Mutating a minibinder against a Neorhizobium DUF6894 domain-containing protein

The surface that this binder covered on the Neorhizobium DUF6894 domain-containing protein included a charge-rich helix, hydrophobic side chains from neighbouring strands, and loops carrying acidic and aromatic residues. The 94-residue binder met it mainly through its first and fourth helices.

Target sequence: MQRFYLHLNYLHDFVADPDGSEYPDLQTARFEALQGTRDLAADCLRRGEEFKLWSVRVCNADGDMLDEVFVQEALEGIIPVIAVPSASTVSTL

Starting binder: SKEERRRKLLKILGIGAFKVRIKYRGLPREEIDEHIFDKVIEMLDPLTKKEVIELLKFAKKHKNEFPDSVKLLIDIIFEQIEKGEGEKLLEKAQ

Co-folded model of the target and the binder:
């Protein structure tokens, strides 16, 4: 178990994770960051709110960024109209 | 100042919903919202009752100026207050 910090990187804001969470390894922390991003997106869709998150930064206690999970990556293949910037709104699922 | 209260809210409230949703993934939404409310109570515990009331008023007034995770948390807090759970926010305050 290691302590990882999942910071929310918005386009114009940064929401720090003050306490972190324990995960077995970086791969697990990355998976949870990706799933958490999807959960936030679902909440915004339900409320009709603009989803402004850009990425989740997975850091250690020293503040070193070990990974970064982009919203584009988290939503790819689930909502095709929000794919990479070069993709169109009618791309295949 | 407005910016200081914004930073305090981001620090106290901003990650809570995200971490609770990770921890309790798979539960019904209403149960997750209750866990979020409990997390907020925990994070407000160091504040005085006056400070809690002032932050909640500021949060309500400026909700739309916050990132999604904070806006969602503010909505959950006020939904619980409307249900009559508001006293729990003040019970643990200093």
């Amino acid at each position: 178990m290691q302590r990882f910090y999942l910071h929310l990187n918005y386009l114009h804001d940064f929401v720090a994770d003050p306490d972190g969470s324990e995960y077995p390894d970086l791969q697990t922390a990355r998976f949870e960051a990706l799933q958490g991003t999807r959960d936030l997106a679902a909440d915004c869709l339900r409320r009709g709110e603009e989803f402004k998150l850009w990425s989740v930064r997975v850091c250690n206690a020293d503040g070193d960024m070990l990974d970064e999970v982009f919203v584009q990556e988290a939503l790819e293949g689930i909502i095709p109209v929000i794919a990479v910037p070069s993709a169109s709104t009618v791309s295949t699922l | 100042s407005k910016e200081e209260r914004r930073r305090k809210l981001l620090k106290i409230l901003g990650i809570g919903a995200f971490k609770v949703r990770i921890k309790y993934r798979g539960l019904p939404r209403e149960e997750i919202d209750e866990h979020i409310f409990d997390k907020v109570i925990e994070m407000l515990d160091p504040l005085t009752k006056k400070e809690v009331i002032e932050l909640l008023k500021f949060a309500k007034k400026h909700k739309n100026e916050f990132p999604d995770s904070v806006k969602l948390l503010i909505d959950i807090i006020f939904e619980q207050i409307e249900k009559g759970e508001g006293e729990k926010l003040l019970e643990k305050a200093q």

All structures and effects described here came from a computational model, so they are plausible but untested predictions. Each variant was built on and compared with the working design, meaning the best one up to that point.

1. R6M replaced an arginine in the binder's first helix that formed a salt bridge with target D13. Predicted affinity increased greatly, and the mutation was kept. M6 made no stable target contact, but binder K11 took over the bridge to D13, while binder I12 and I15 settled against target P18 and V15, respectively. The benefit probably came indirectly from this rearrangement.

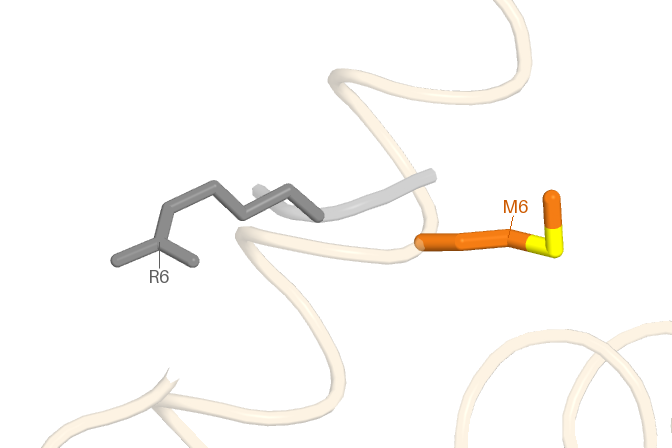
R6M, with the old binder overlaid on the new pose, the old side chain gray and the new one orange; target residues, blue elsewhere, are too distant to appear. In every panel, a dashed line is a polar contact in that particular model; the discussion ignores those that don't recur across predictions.

2. E79D shortened an acidic side chain in the binder's fourth helix that paired with target R47. Predicted affinity was essentially unchanged, and the working design kept E79. Aspartate made the same salt bridge, suggesting that either length could bring the charge within reach.

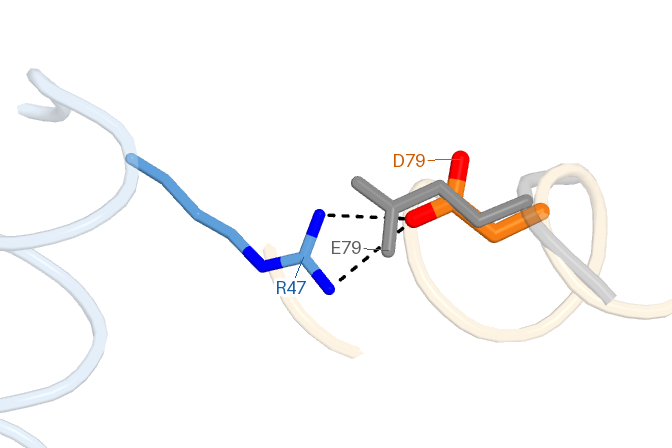
E79D beside target R47.

3. L72A cut back a fourth-helix leucine that rested against target D43, C44 and E49. The mutation was predicted to weaken binding sharply and was dropped. Alanine only grazed target L40, D43 and R47, so it probably left unfilled space against the target helix.

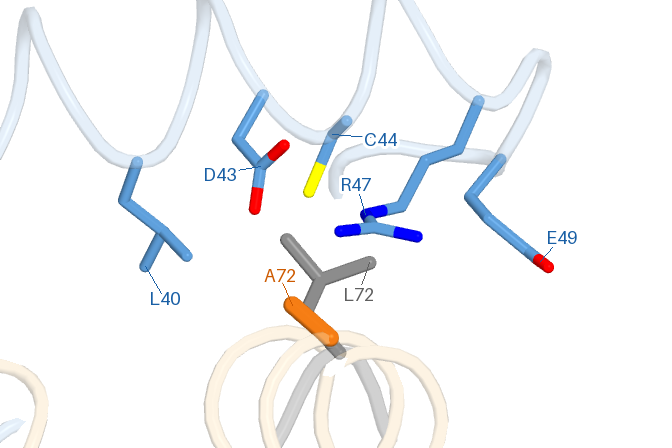
L72A with target L40, D43, C44, R47 and E49.

4. I76V removed a methyl group one turn further along, where the binder's isoleucine lightly touched target D43 and R47. Predicted affinity decreased greatly, so I76 stayed. Valine brushed only R47, and binder K71 lost its salt bridge with target E49. Such light contacts hardly explain so large a loss, although isoleucine may have helped seat the helix.

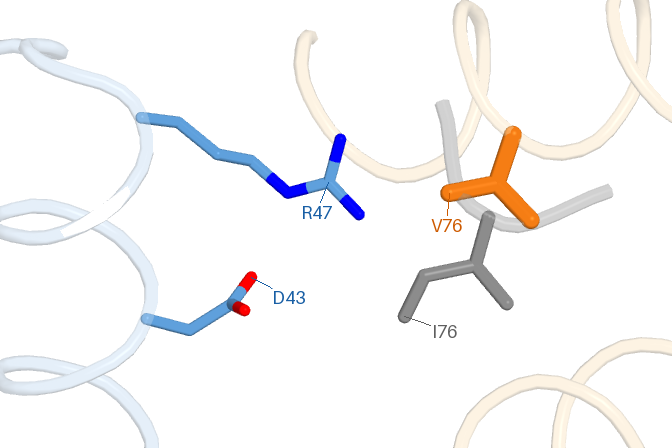
I76V near target D43 and R47.

5. D68W changed an aspartate at the start of the binder's fourth helix. It had nestled against target Y10, C44 and F51, hydrogen bonding to Y10 and to the backbone of target K52 and L53. This was expected to hurt badly and was not kept. The tryptophan could not be placed reliably, but a bulky ring seems a poor substitute for a small carboxylate that accepts backbone hydrogen bonds.

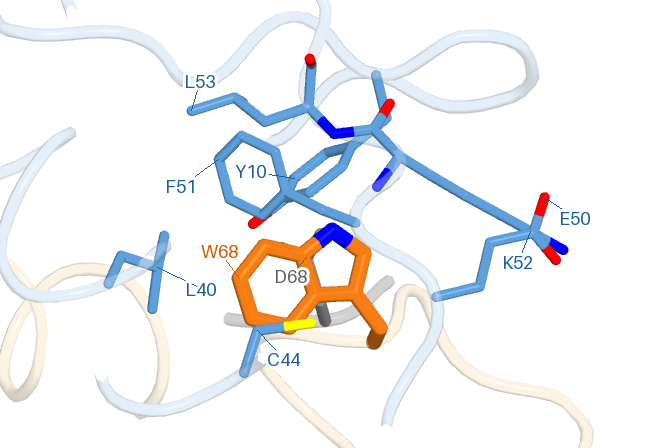
D68W with target Y10, L40, C44 and E50 through L53.

6. I15G and R21Y came together in the first helix. Binder I15 had covered target L8, V15, A16 and D17, while binder R21 lay along target L40 and formed salt bridges with D39 and D43. Predicted affinity decreased steeply, and neither was retained. Glycine only skimmed the target loop, and tyrosine still touched D39 and hydrogen bonded to D43 but offered no positive charge. Lost hydrophobic contact, lost charge pairing or both could have been responsible.

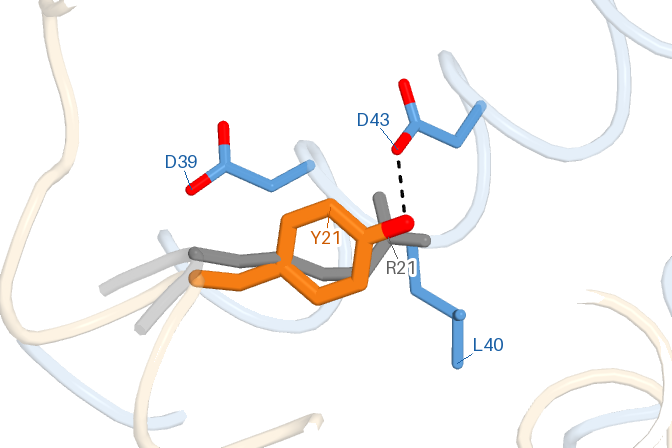
R21Y with target D39, L40 and D43.

7. K63R altered a third-helix lysine that brushed target E49, and D68Y replaced the aspartate that hydrogen bonded to target Y10, K52 and L53. The pair was predicted to weaken binding greatly and was discarded. Binder R63 gained a salt bridge with E49, while Y68 lay against target residues including L40 and F51 and hydrogen bonded to the backbone of D43 and C44. These contacts probably could not replace the aspartate's network, though K63R was not tested alone.

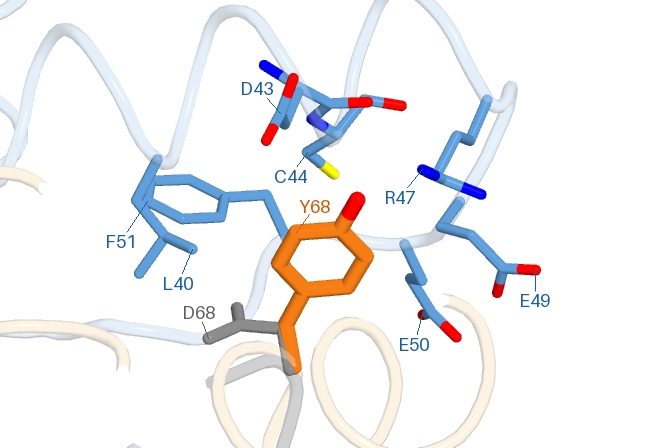
D68Y with target L40, D43, C44, R47, E49, E50 and F51.

8. R29Y replaced a second-helix arginine that paired with target D39 and leaned against the like-charged target R46. A large decrease in predicted affinity followed, and R29 stayed. The model gave no dependable placement for the tyrosine, so the contacts left the cause unexplained.

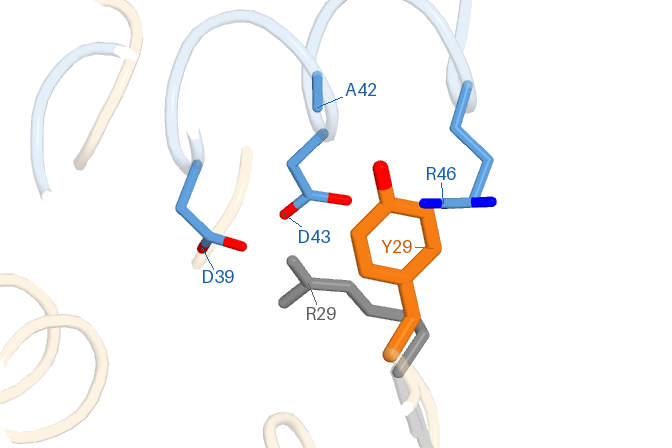
R29Y overlaid on the earlier design's pose, with target D39, A42, D43 and R46.

9. R21M removed the binder's charged partner for target D39 and D43, while L72I reshaped the side chain against target D43, C44 and E49. Together they were expected to hurt severely, and both were dropped. Binder M21 touched only D39, with no salt bridge, whereas I72 still lay against target L40, D43 and C44. The missing charge looked the likelier cause, but this variant alone could not separate the two.

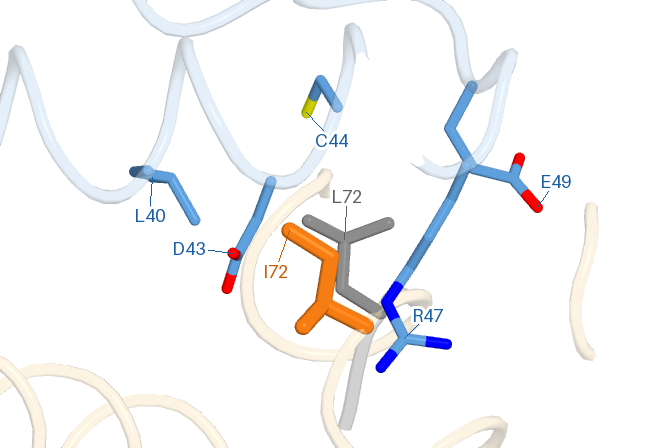
L72I, from the double mutant, with target L40, D43, C44, R47 and E49.

10. I12S put a small polar residue in place of a first-helix isoleucine that sat against target P18. Predicted affinity increased, and this became the working design. Serine touched P18 only lightly, but binder K11 gained a hydrogen bond to the backbone of target F14, and binder L72 reached target R47. The smaller side chain may have let the helix fit the target loop more comfortably.

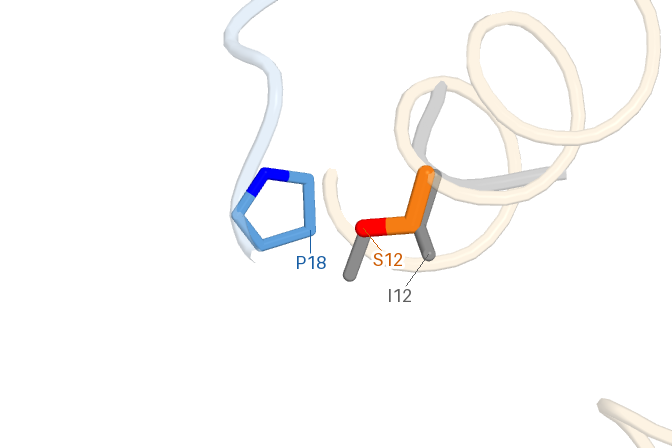
I12S beside target P18.

11. S69F replaced a fourth-helix serine that hydrogen bonded to target Y10 through both its backbone and side chain. It was predicted to weaken binding substantially, so S69 stayed. Phenylalanine reached target L8, Y10, V15 and L40, but the serine's hydrogen bonds vanished, as did the one from binder K11 to target F14. The added hydrophobic contact apparently did not pay for the polar contacts it disrupted.

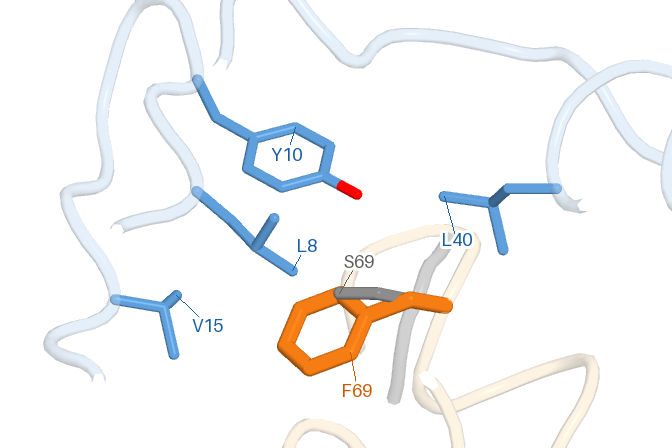
S69F among target L8, Y10, V15 and L40.

12. L72I was tried alone, at the binder leucine that now touched target D43, C44, R47 and E49. Predicted affinity held about level, and the working design kept leucine. Isoleucine touched the same residues. Given the alanine result, this position seemed to need hydrophobic bulk more than a particular branching pattern. It also pointed to R21M as the main problem in variant 9.

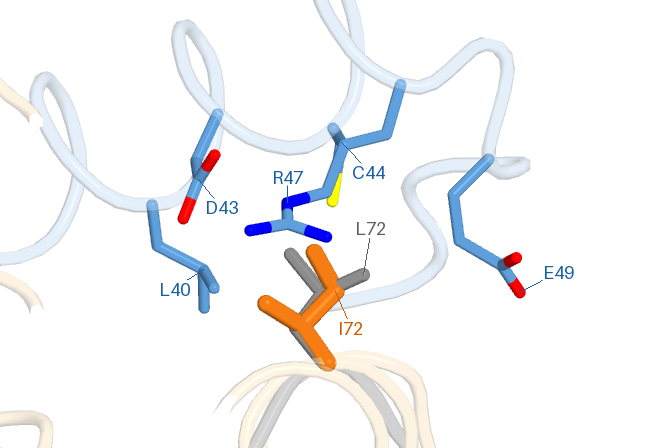
L72I with target L40, D43, C44, R47 and E49.

13. G14A in the binder's first helix and D45S in its second changed residues with no lasting target contact. The pair was predicted to strengthen binding, and both were carried forward. A14 grazed target V15, and S45 still made no stable contact. Binder I15 gained contact with target P18, and binder K19 hydrogen bonded to target S21. Alanine favors helices more than glycine does and may have steadied this one, but neither mutation could be credited separately.

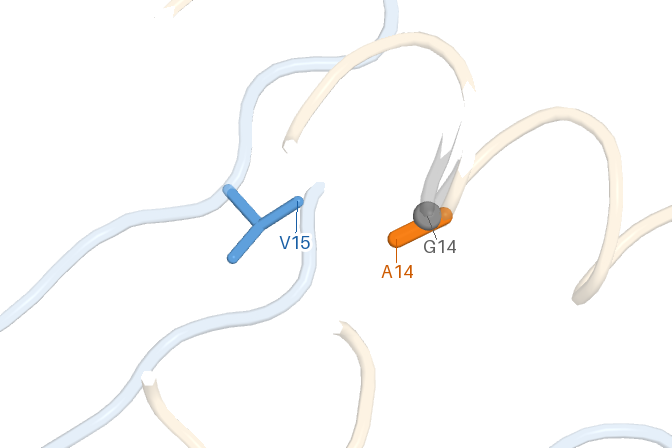
G14A beside target V15.

14. R29P replaced the binder arginine that now bridged to target D39 and D43 while lying against target R46. Predicted affinity hardly moved, and the mutation was not adopted. Proline retained only the R46 contact. Losing the salt bridges may have been offset by relieving repulsion from R46, which suggests that lost charge alone did not explain the R29Y result.

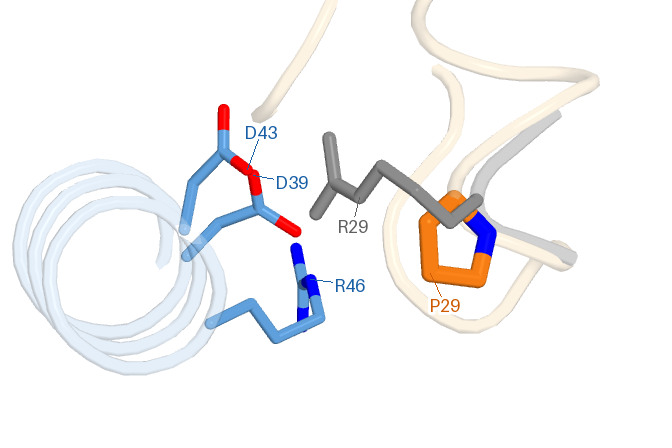
R29P with target D39, D43 and R46.

15. R21I put a branched hydrophobic residue where the binder's arginine ran along target L40 and paired with D39 and D43. Predicted affinity decreased sharply, so R21 stayed. Isoleucine touched only D39, and binder R29 also lost its bridge to that residue. As with the tyrosine and methionine variants, the likely lesson was that this acidic patch preferred a long, positive side chain here.

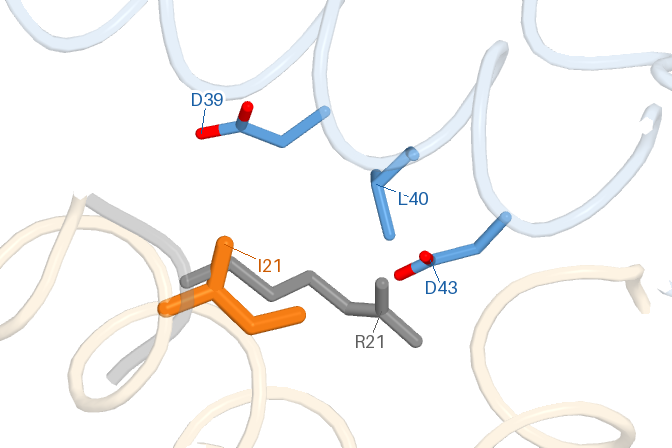
R21I with target D39, L40 and D43.

16. I22R changed a first-helix isoleucine resting on target E32 and G36, and R29F replaced the arginine beside target D39, D43 and R46. The combination was expected to make little difference and was not kept. Binder R22 stayed against E32 and hydrogen bonded to target S21 and Y23, while F29 lay against target A42, D43 and R46. Binder R25 picked up a salt bridge to D39 as R21 lost its own. Gains and losses may have cancelled, but why this variant fared so differently from R29Y remained unclear.

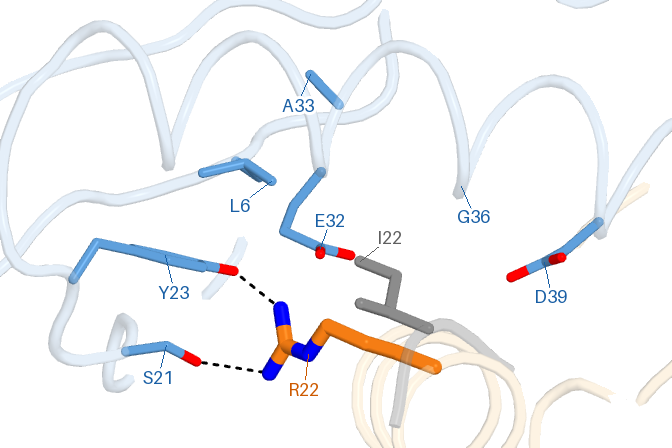
I22R with target L6, S21, Y23, E32, A33, G36 and D39.

The best design overall was variant 13, carrying R6M, I12S, G14A and D45S. Its predicted affinity was far higher than that of the start, and its interface was modelled with confidence.

Final binder: SKEERMRKLLKSLAIGAFKVRIKYRGLPREEIDEHIFDKVIEMLSPLTKKEVIELLKFAKKHKNEFPDSVKLLIDIIFEQIEKGEGEKLLEKAQ

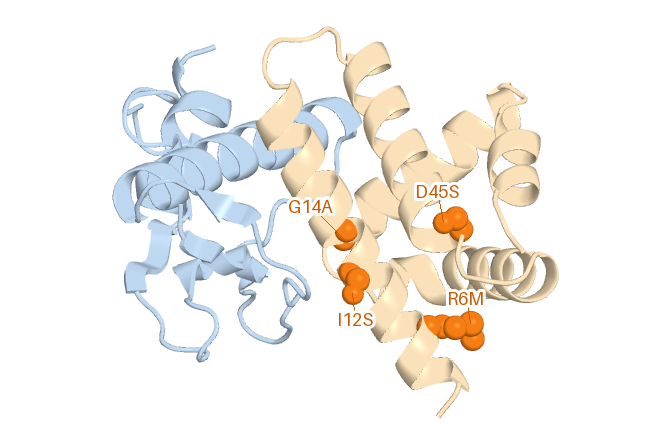
The final complex, with the target pale blue, the binder pale orange and side chains that differ from the start as orange spheres.

Against this target, the predictions favored a long, positive side chain at binder position 21, facing target D39 and D43. They also favored small hydrogen-bonding residues at the start of the fourth helix, with binder D68 and S69 engaging target Y10 and D68 reaching the backbone of target K52 and L53. Further along the binder, they preferred leucine or isoleucine at 72 and isoleucine over valine at 76, while either acidic residue served at 79.

In the binder's first helix, I15 and F18 supplied hydrophobic contact around target L8, and K11 and K19 paired with target D13 and D17, though none was varied alone. Around them, the predictions favored methionine at 6, serine at 12, and alanine at 14 together with the second helix's S45. They argued against uncharged residues at binder position 21, tyrosine at 29, aromatic rings at 68 or 69, and smaller side chains at 72 or 76.